The target is Peptidase M15A from an unclassified member of the Caudoviricetes. The site consists of a helix, the strand that follows it, and a loop near the C-terminus.

Target sequence: MKAPSTKNFNIKTDPKIGCTCGDERCTKPTLTQLTLDRAQAMRNDLNQSMVINSGARCQFHPDEVHRAAGTGDHQKCETIDFKCNDEALETKIKVLAGRYGATRVAGGAYCGFVHCCFGETERTDVPTWSYK

Starting minibinder, 67 residues: MKTLEELVKGMEGEEIEKSDERLKAVEDFLIENKISVNIEYRASKGVPPKMYLKDDETKKVYVLKIR

A model of the two together, with the target as the first chain:
């Protein structure tokens, strides 16, 4: 089976599309084709390079080990953390993520990335709070 | 020149299609980055996401239901 890819997002050149935890138990998950297609649509509208800081994660990833297996946005292979150190870029990423189907968007320039989840299954809480 | 409040007027309380031109106008305004706005998206299971816009100056929060 061919690995999911788009014009600008390919795991061969962007290994952080998959899990890079280095744990021997890692299942080497990768983002779904649908998730990459949505990222590509964002990239096309933004018309500049977008750097993936983190994509799919296995349950053994250091940021996932405190969660039950199969929980967490990145373990569902439907989430991308885009590198972001600039508030203007942050706004563009957040707007474009919503345009192309993100269901949860968090983070920003203050933490160096924007977390964009494209999954339909989500947490039941709906807080009105800011990371700023 | 329109403010964010003027742009979202009449949109709150409606279910807004992703193709709605009013939504595109809000999106384009935010991308111009002329005001500081915190943007969040939250969804419940089986319910389309809500776009939360918090104006950092006025502290007003606008919520758009996006279908």
């Amino acid at each position: 089976m061919k690995a999911p890819s788009t014009k600008n997002f390919n795991i061969k050149t962007d290994p952080k599309i998959g899990c890079t935890c280095g744990d021997e138990r890692c299942t080497k998950p990768t983002l779904t084709q649908l998730t990459l297609d949505r990222a590509q649509a964002m990239r096309n509208d933004l018309n500049q390079s977008m750097v993936i800081n983190s994509g799919a994660r296995c349950q053994f990833h250091p940021d996932e080990v405190h969660r039950a297996a199969g929980t967490g946005d990145h373990q569902k292979c439907e989430t991308i953390d885009f590198k972001c150190n600039d508030e203007a870029l942050e706004t563009k990423i957040k707007v474009l993520a919503g345009r192309y189907g993100a269901t949860r968007v968090a983070g920003g320039a203050y933490c160096g990335f924007v977390h964009c989840c494209f999954g339909e299954t989500e947490r039941t809480d709906v807080p009105t709070w800011s990371y700023k | 020149m329109k403010t964010l409040e003027e742009l979202v007027k009449g949109m709150e309380g409606e279910e807004i299609e992703k193709s709605d031109e009013r939504l595109k106008a809000v999106e384009d305004f935010l991308i111009e980055n002329k005001i500081s706005v915190n943007i969040e998206y939250r969804a419940s299971k089986g319910v389309p996401p809500k776009m939360y816009l918090k104006d950092d100056e006025t502290k007003k929060v606008y919520v758009l239901k996006i279908r």

All structures and binding effects here were computed, and none was measured in a lab. Residues numbered 88 and above are the target's, and lower numbers are the binder's.

At the start, the binder's second helix laid Leu30 and Ile31 against target Val95, while Glu27 and Asp28 formed salt bridges with Arg99. Its first strand ran past Lys94, Thr103 and Trp129. Each variant was made from, and compared with, the best design so far, the incumbent.

Asp28Gln with Tyr52Ser was predicted to impair binding. Asp28 had paired with Arg99, whereas Tyr52, on the second strand, had no consistent target contact. The variant could not be placed reliably, so the lost charge and the lost aromatic ring were both only suspects.

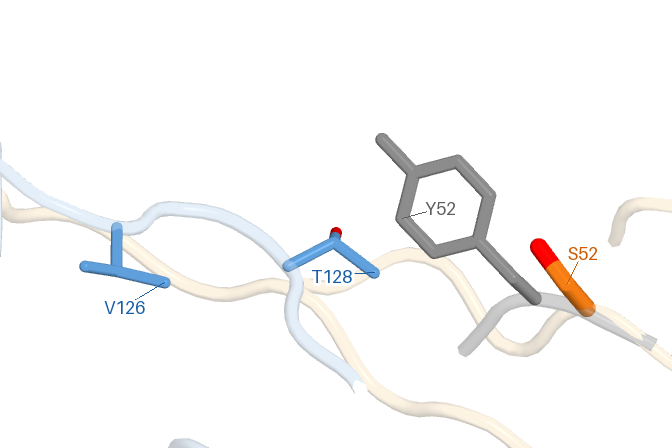
Tyr52Ser near target Val126 and Thr128, with the old side chain gray, the new one orange and target residues blue. In every panel, a dashed line is a polar contact in that particular model; the text goes by what most predictions agree on, which may be fewer bonds.

Glu27Pro with Glu40Lys came out far behind in the prediction. Glu27 had rested on Val95 and bridged to Arg99, and Glu40 had lain against Trp129. No dependable complex emerged. Proline may have disrupted the helix, although the charge reversal on the first strand could also have mattered.

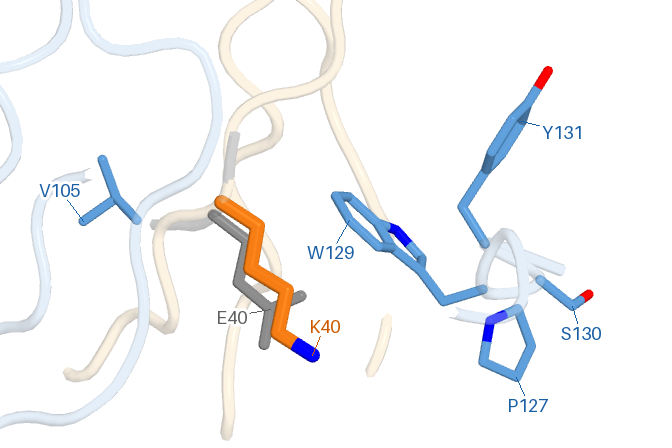
Glu40Lys with target Val105, Pro127 and Trp129.

The combination of Tyr41Gln, Ala43Leu and Ser44Thr was disfavored by the calculation. Tyr41 had hydrogen-bonded to the Lys94 backbone and packed against Lys94, Gly98 and Val105. Ala43 had sat on Thr103, and loop residue Ser44 had only grazed the target. Polar glutamine may have suited the ring's niche poorly, but the new geometry was too uncertain to tell.

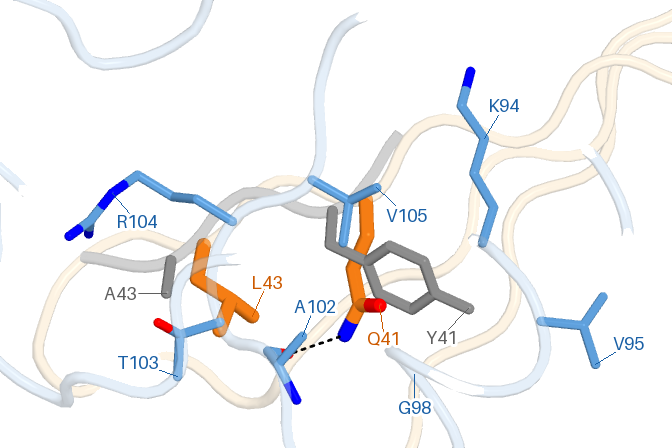
Tyr41Gln and Ala43Leu with target Lys94, Gly98, Thr103 and Val105.

Asn38Asp with Tyr41Ile was predicted to improve binding and became the incumbent. Asn38 had only brushed the target's tail, but Asp38 formed salt bridges with Lys94 and Lys132, despite nearby Glu90. Ile41 gave up the tyrosine's hydrogen bond and packed along Thr103, Arg104 and Val105. Backbone hydrogen bonds now joined Ile41 to Val105 and Ala43 to Thr103, while Arg42 left Trp129. The smaller, strand-favoring isoleucine plausibly let the two strands pair, though neither swap was tested alone.

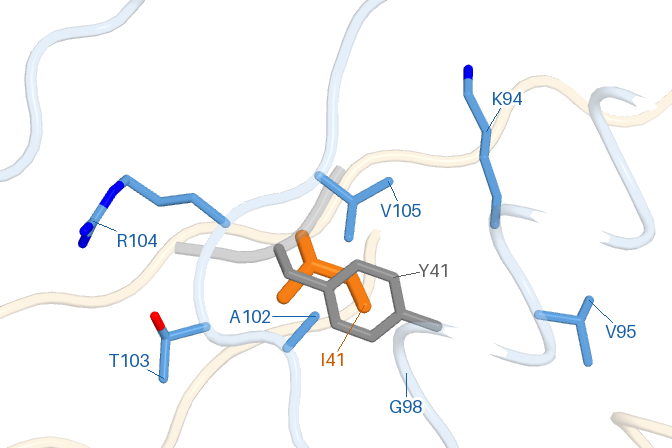
Tyr41Ile with target Lys94, Thr103, Arg104 and Val105.

With Pro49Thr, computed binding went up, and the swap was kept. Pro49, on the second strand, had leaned on Thr103, whereas threonine only skimmed Ala102. Elsewhere, Ile31 gained packing against Leu96. The benefit was probably indirect, perhaps because a strand freed of proline let the binder settle differently.

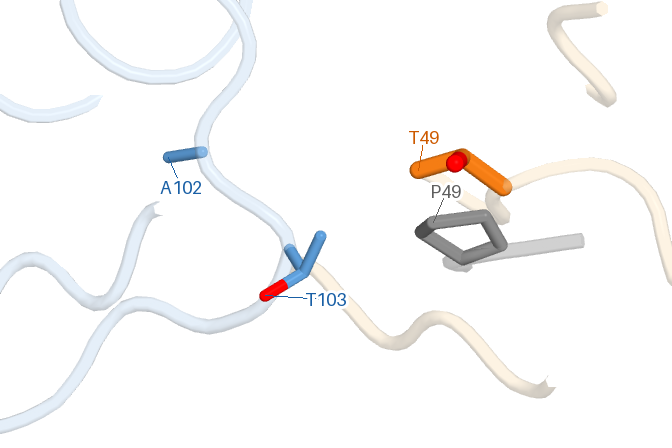
Pro49Thr beside target Ala102 and Thr103.

Lys45Ile left predicted binding about the same and was not kept. This loop lysine had only grazed Glu122, and isoleucine was similarly marginal beside Glu120 and Glu122. The positive charge apparently contributed little at this edge of the interface.

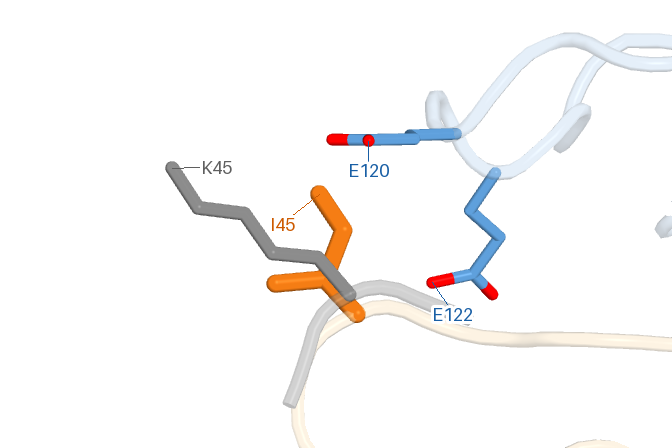
Lys45Ile near target Glu120 and Glu122.

Together, Asp28Gly, Val37Met and Glu40Phe were predicted to diminish binding greatly. In the incumbent, Asp28 paired with Arg99, Val37 brushed Thr91, and Glu40 lay on Thr128. The variant had no trustworthy placement. Glycine removed a charge and may have loosened the helix, but its effect could not be separated from the strand swaps.

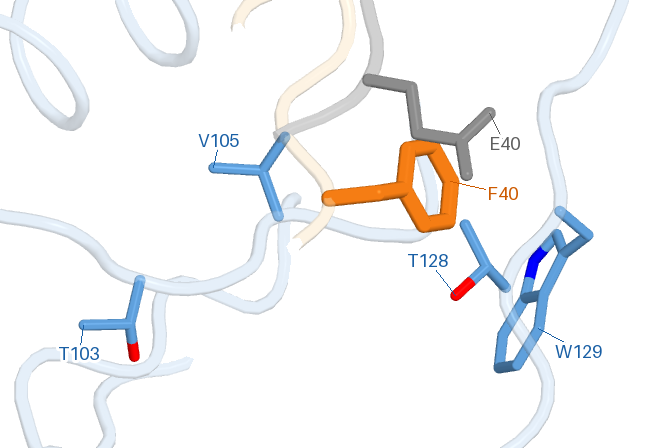
Glu40Phe, overlaid on the earlier design's pose, with target Val105, Thr128 and Trp129.

For Asp38Ala with Ile39Met, computed binding went down sharply. Ala38 packed against Tyr131 and removed the like-charge encounter with Glu90. Ile39 had contacted Thr91 and Lys94, while Met39 lay on Lys94 and Val95 and made a backbone hydrogen bond to Lys94. The binder shifted, bringing Glu40 onto Trp129 and taking Ile41 off Thr103. The new contacts looked reasonable but may have come at the expense of the strand's overall fit.

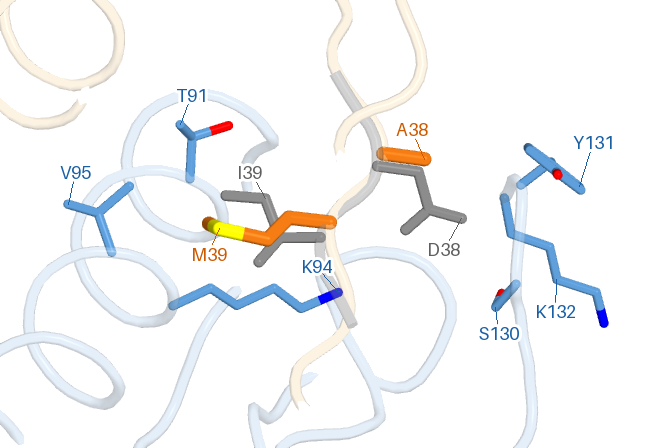
Ile39Met and Asp38Ala with target Thr91, Lys94, Val95 and Tyr131.

Glu27Ala with Glu40Asp was strongly disfavored by the calculation. Both swaps shortened side chains that had reached the target, Glu27 at Val95 and Arg99, and Glu40 at Thr128. Lost reach was a possible cause, but there was no reliable complex in which to check it.

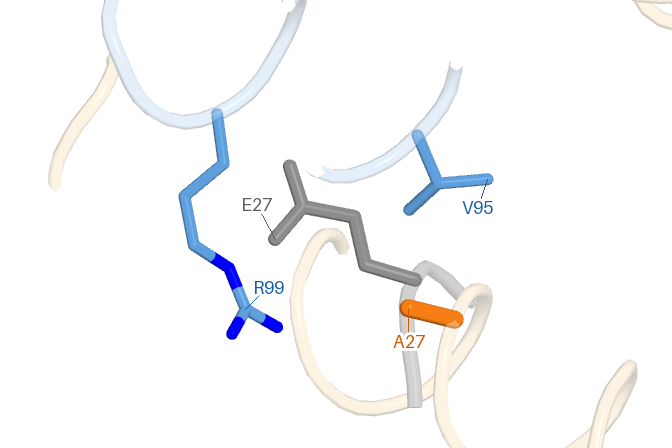
Glu27Ala, overlaid on the earlier design's pose, with target Val95 and Arg99.

Lys34Pro with Met51Trp came out ahead in the prediction and took over as incumbent. Lys34, in the loop after the second helix, had lacked a steady partner. Proline nestled against Ala88, Thr91 and Lys92, with a backbone hydrogen bond to Thr91. On the second strand, Trp51 covered Gly98, which methionine had scarcely reached. The binder moved, putting Ile35 on Ala88, Ile39 on Val95 and Glu40 on Trp129, while Ile31 left Lys92. A stiffer loop and a broad ring over the space left by glycine could each have helped.

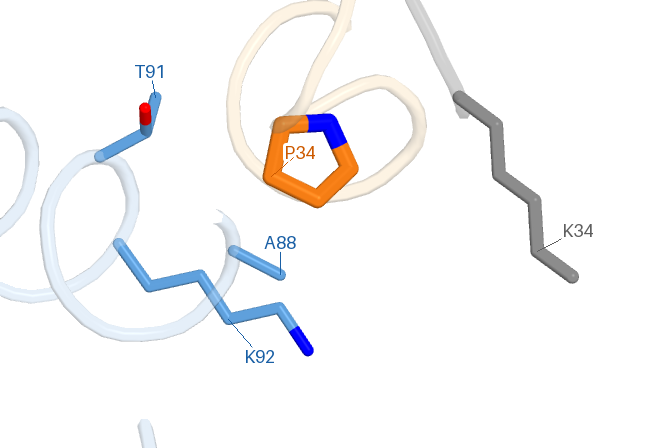
Lys34Pro with target Ala88, Thr91 and Lys92, the old binder overlaid on the new pose.

A variant carrying Lys18Leu, Ile31Leu and Arg42Phe was predicted to impair binding. Loop position 18 had no stable contact either way, and Leu31 added Lys92 to its packing on Val95 and Leu96. Arg42, although close to Arg104, had hydrogen-bonded to the Val105 and Asp125 backbones and rested on Pro127. Phenylalanine simply lay on Val126. Ile41 gained Ala102, but the backbone bonds from Ile41 and Ala43 disappeared. Weaker strand pairing was one possible cause, without clearing the other swaps.

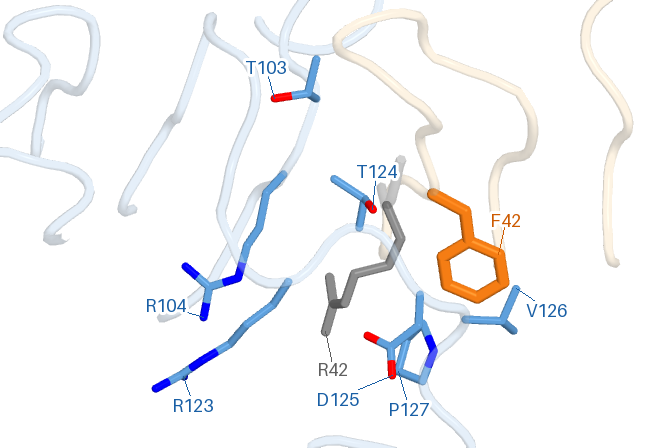
Arg42Phe with target Arg104, Asp125, Val126 and Pro127.

Val37Arg, Leu53Val and Lys54Arg were jointly predicted to boost binding, and all were carried forward. Val37 had only brushed Thr91, whereas Arg37 made a backbone hydrogen bond to it. Positions 53 and 54, on the second strand, withdrew from Trp129. Asp38 regained its salt bridge with Lys94, again near Glu90, and Ile41 packed against Arg104, while the bonds from Pro34 to Thr91 and Ile41 to Val105 were lost. The gain may have come from reseating the first strand, since neither new arginine formed a salt bridge with the target.

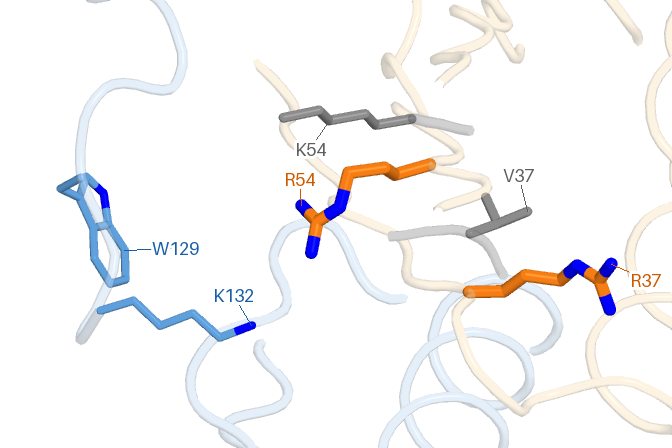
Lys54Arg and Val37Arg with target Trp129 and Lys132.

Lys18Leu on its own sent computed binding steeply down. Lysine had only skimmed Gly101, and leucine found no lasting partner. Even so, the binder shifted, losing the Arg37 bond to Thr91 and the Asp38 bridge to Lys94, while Pro34 bonded to Thr91 and Trp51 reached Val95. The contacts at position 18 did not explain so large an effect, which suggested a role in shaping the binder's loop.

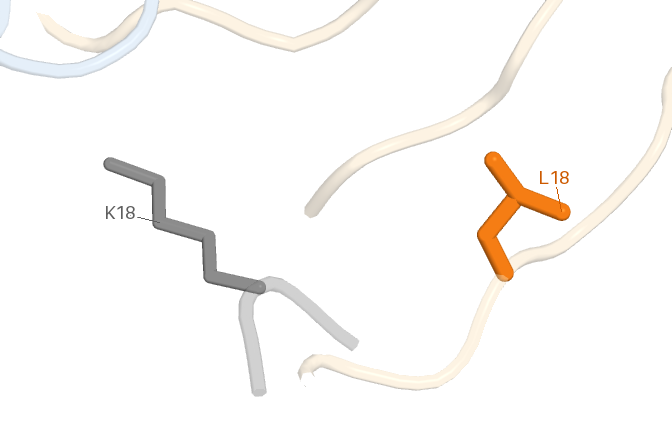
Lys18Leu, the old binder overlaid on the new pose, with no target residue near enough to draw.

The reversal Arg54Lys made no real difference to the prediction, so the incumbent stayed. Lysine recovered the Trp129 packing that arginine lacked, and Pro34 regained its Thr91 bond, while Ile41 left Arg104. Arg54 was therefore unlikely to have driven the earlier gain.

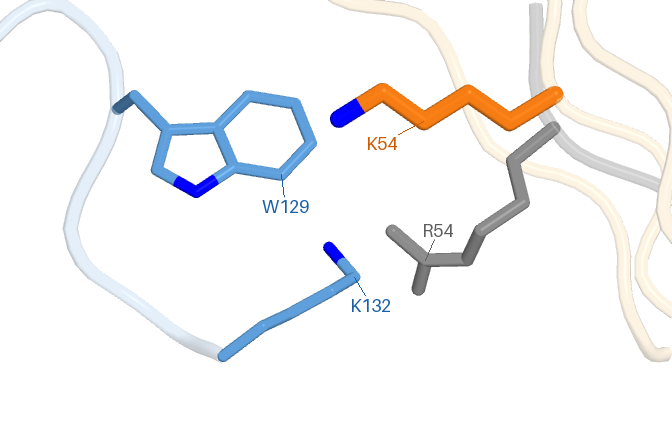
Arg54Lys with target Trp129 and Lys132.

Ile39Glu with Arg42Trp was predicted to impair binding severely. Ile39 had packed against Lys94 and Val95, and Arg42 had bonded to the Val105 backbone and lain on Pro127. No credible arrangement was found. A charge in a packing position and a bulky ring beside the paired strands were both plausible liabilities.

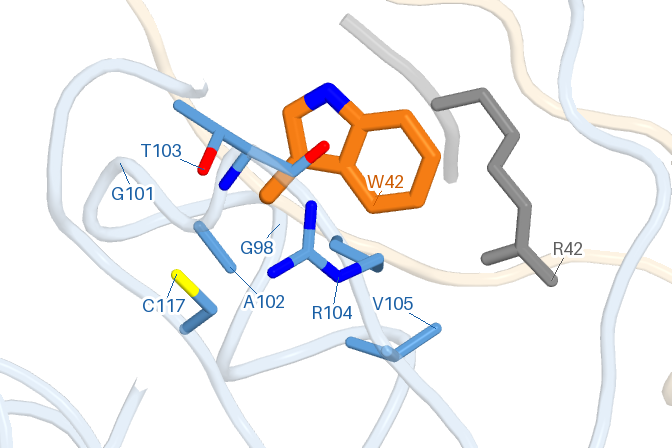
Arg42Trp, overlaid on the earlier design's pose, with target Thr103, Arg104 and Val105.

Combining Lys18Leu, Tyr52Phe and Arg54Lys put the variant far behind in the prediction. The faint contacts of Lys18 with Gly101 and Tyr52 with Pro127 vanished, and position 54 stayed unengaged. The binder shifted, with Pro34 bonding to Thr91 and Ile41 leaving Arg104. Given the single swaps already tried, Lys18Leu was the likeliest cause.

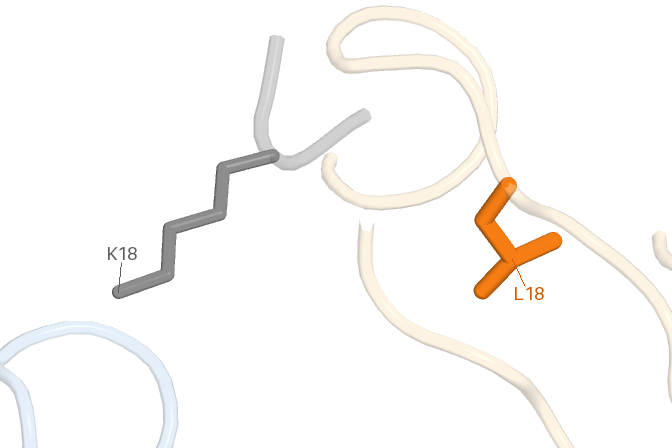
Lys18Leu, with the old binder superimposed on the new pose and no target residue within drawing range.

With Glu27Ile and Ile31Leu, computed binding held roughly level, and neither swap was kept. Ile27 still packed against Val95 and Arg99, and Leu31 added Lys92. The salt bridges from positions 27 and 28 to Arg99 disappeared, but so did the unfavorable approach of binder Lys24 to that arginine. Packing and reduced repulsion may have offset the lost bridges.

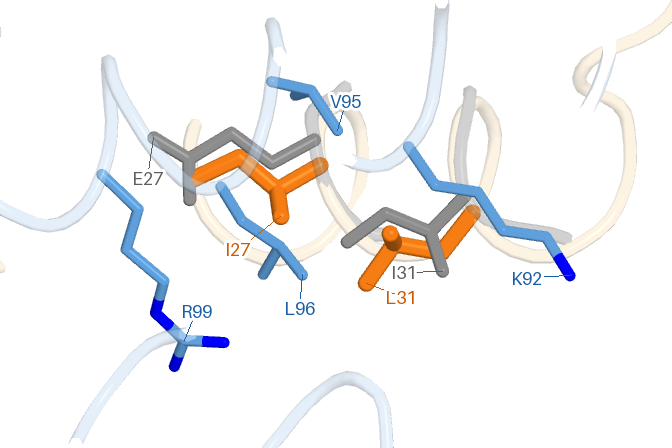
Ile31Leu and Glu27Ile with target Lys92, Val95, Leu96 and Arg99.

Ile31Leu with Arg42Asn was neither clearly favored nor disfavored by the calculation, leaving the incumbent in place. Leu31 again reached Lys92. Asn42 lost the arginine's contacts with Val105 and Pro127 and merely brushed Thr103 and Arg104, but Ile41 recovered its backbone bond with Val105. Arginine thus seemed replaceable when the strands stayed paired.

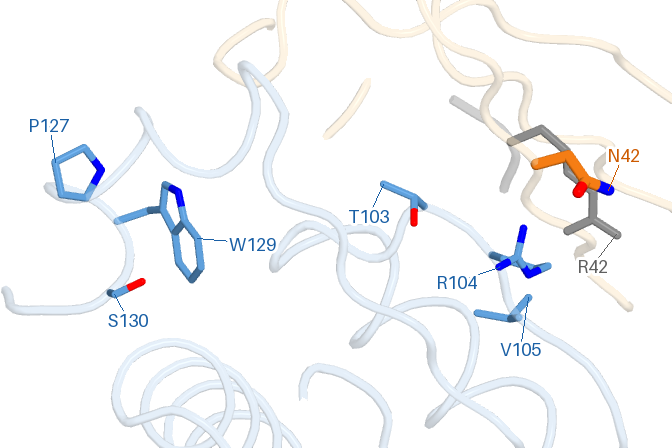
Arg42Asn with target Thr103, Arg104, Val105 and Pro127.

The best design overall carried Lys34Pro, Val37Arg, Asn38Asp, Tyr41Ile, Pro49Thr, Met51Trp, Leu53Val and Lys54Arg. It came out far ahead of the start in the prediction, with a confidently modelled interface.

Its sequence: MKTLEELVKGMEGEEIEKSDERLKAVEDFLIENPISRDIEIRASKGVPTKWYVRDDETKKVYVLKIR

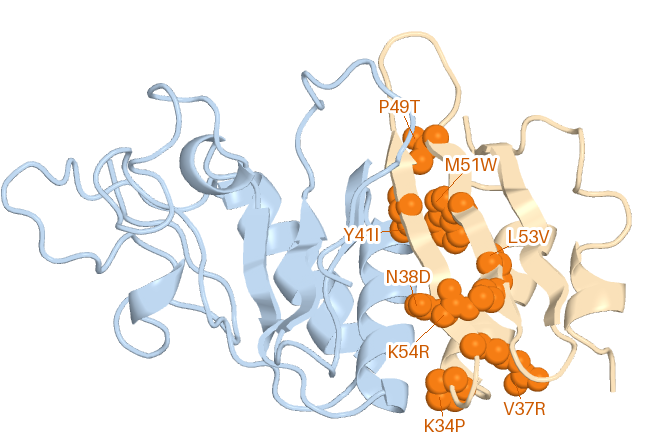
The whole final complex, with the target pale blue, the binder pale orange and side chains that differ from the start as orange spheres.

Against this target, the predictions favored a binder that covered the helix with nonpolar side chains and paired with the exposed strand. On the helix, that meant aliphatic residues at binder positions 30, 31 and 39 around Val95, Pro34 and Ile35 by Ala88, and tryptophan at 51 over Gly98. Along the strand, it meant isoleucine at 41 and alanine at 43, with backbone hydrogen bonding to the stretch from Thr103 to Val105, and threonine in place of proline at 49. Acids at 27, 28 and 38 complemented Arg99 and Lys94, although isoleucine at 27, like asparagine at 42, was tolerated alongside Leu31.

The clearest swap to avoid was Lys18Leu, despite its minimal target contact. The calculation also disfavored variants with proline or glycine in the second helix, alanine at 27, methionine or glutamate at 39, a replacement for Glu40, or an aromatic ring at 42. Those warnings are less certain, because each came from swaps made in combination.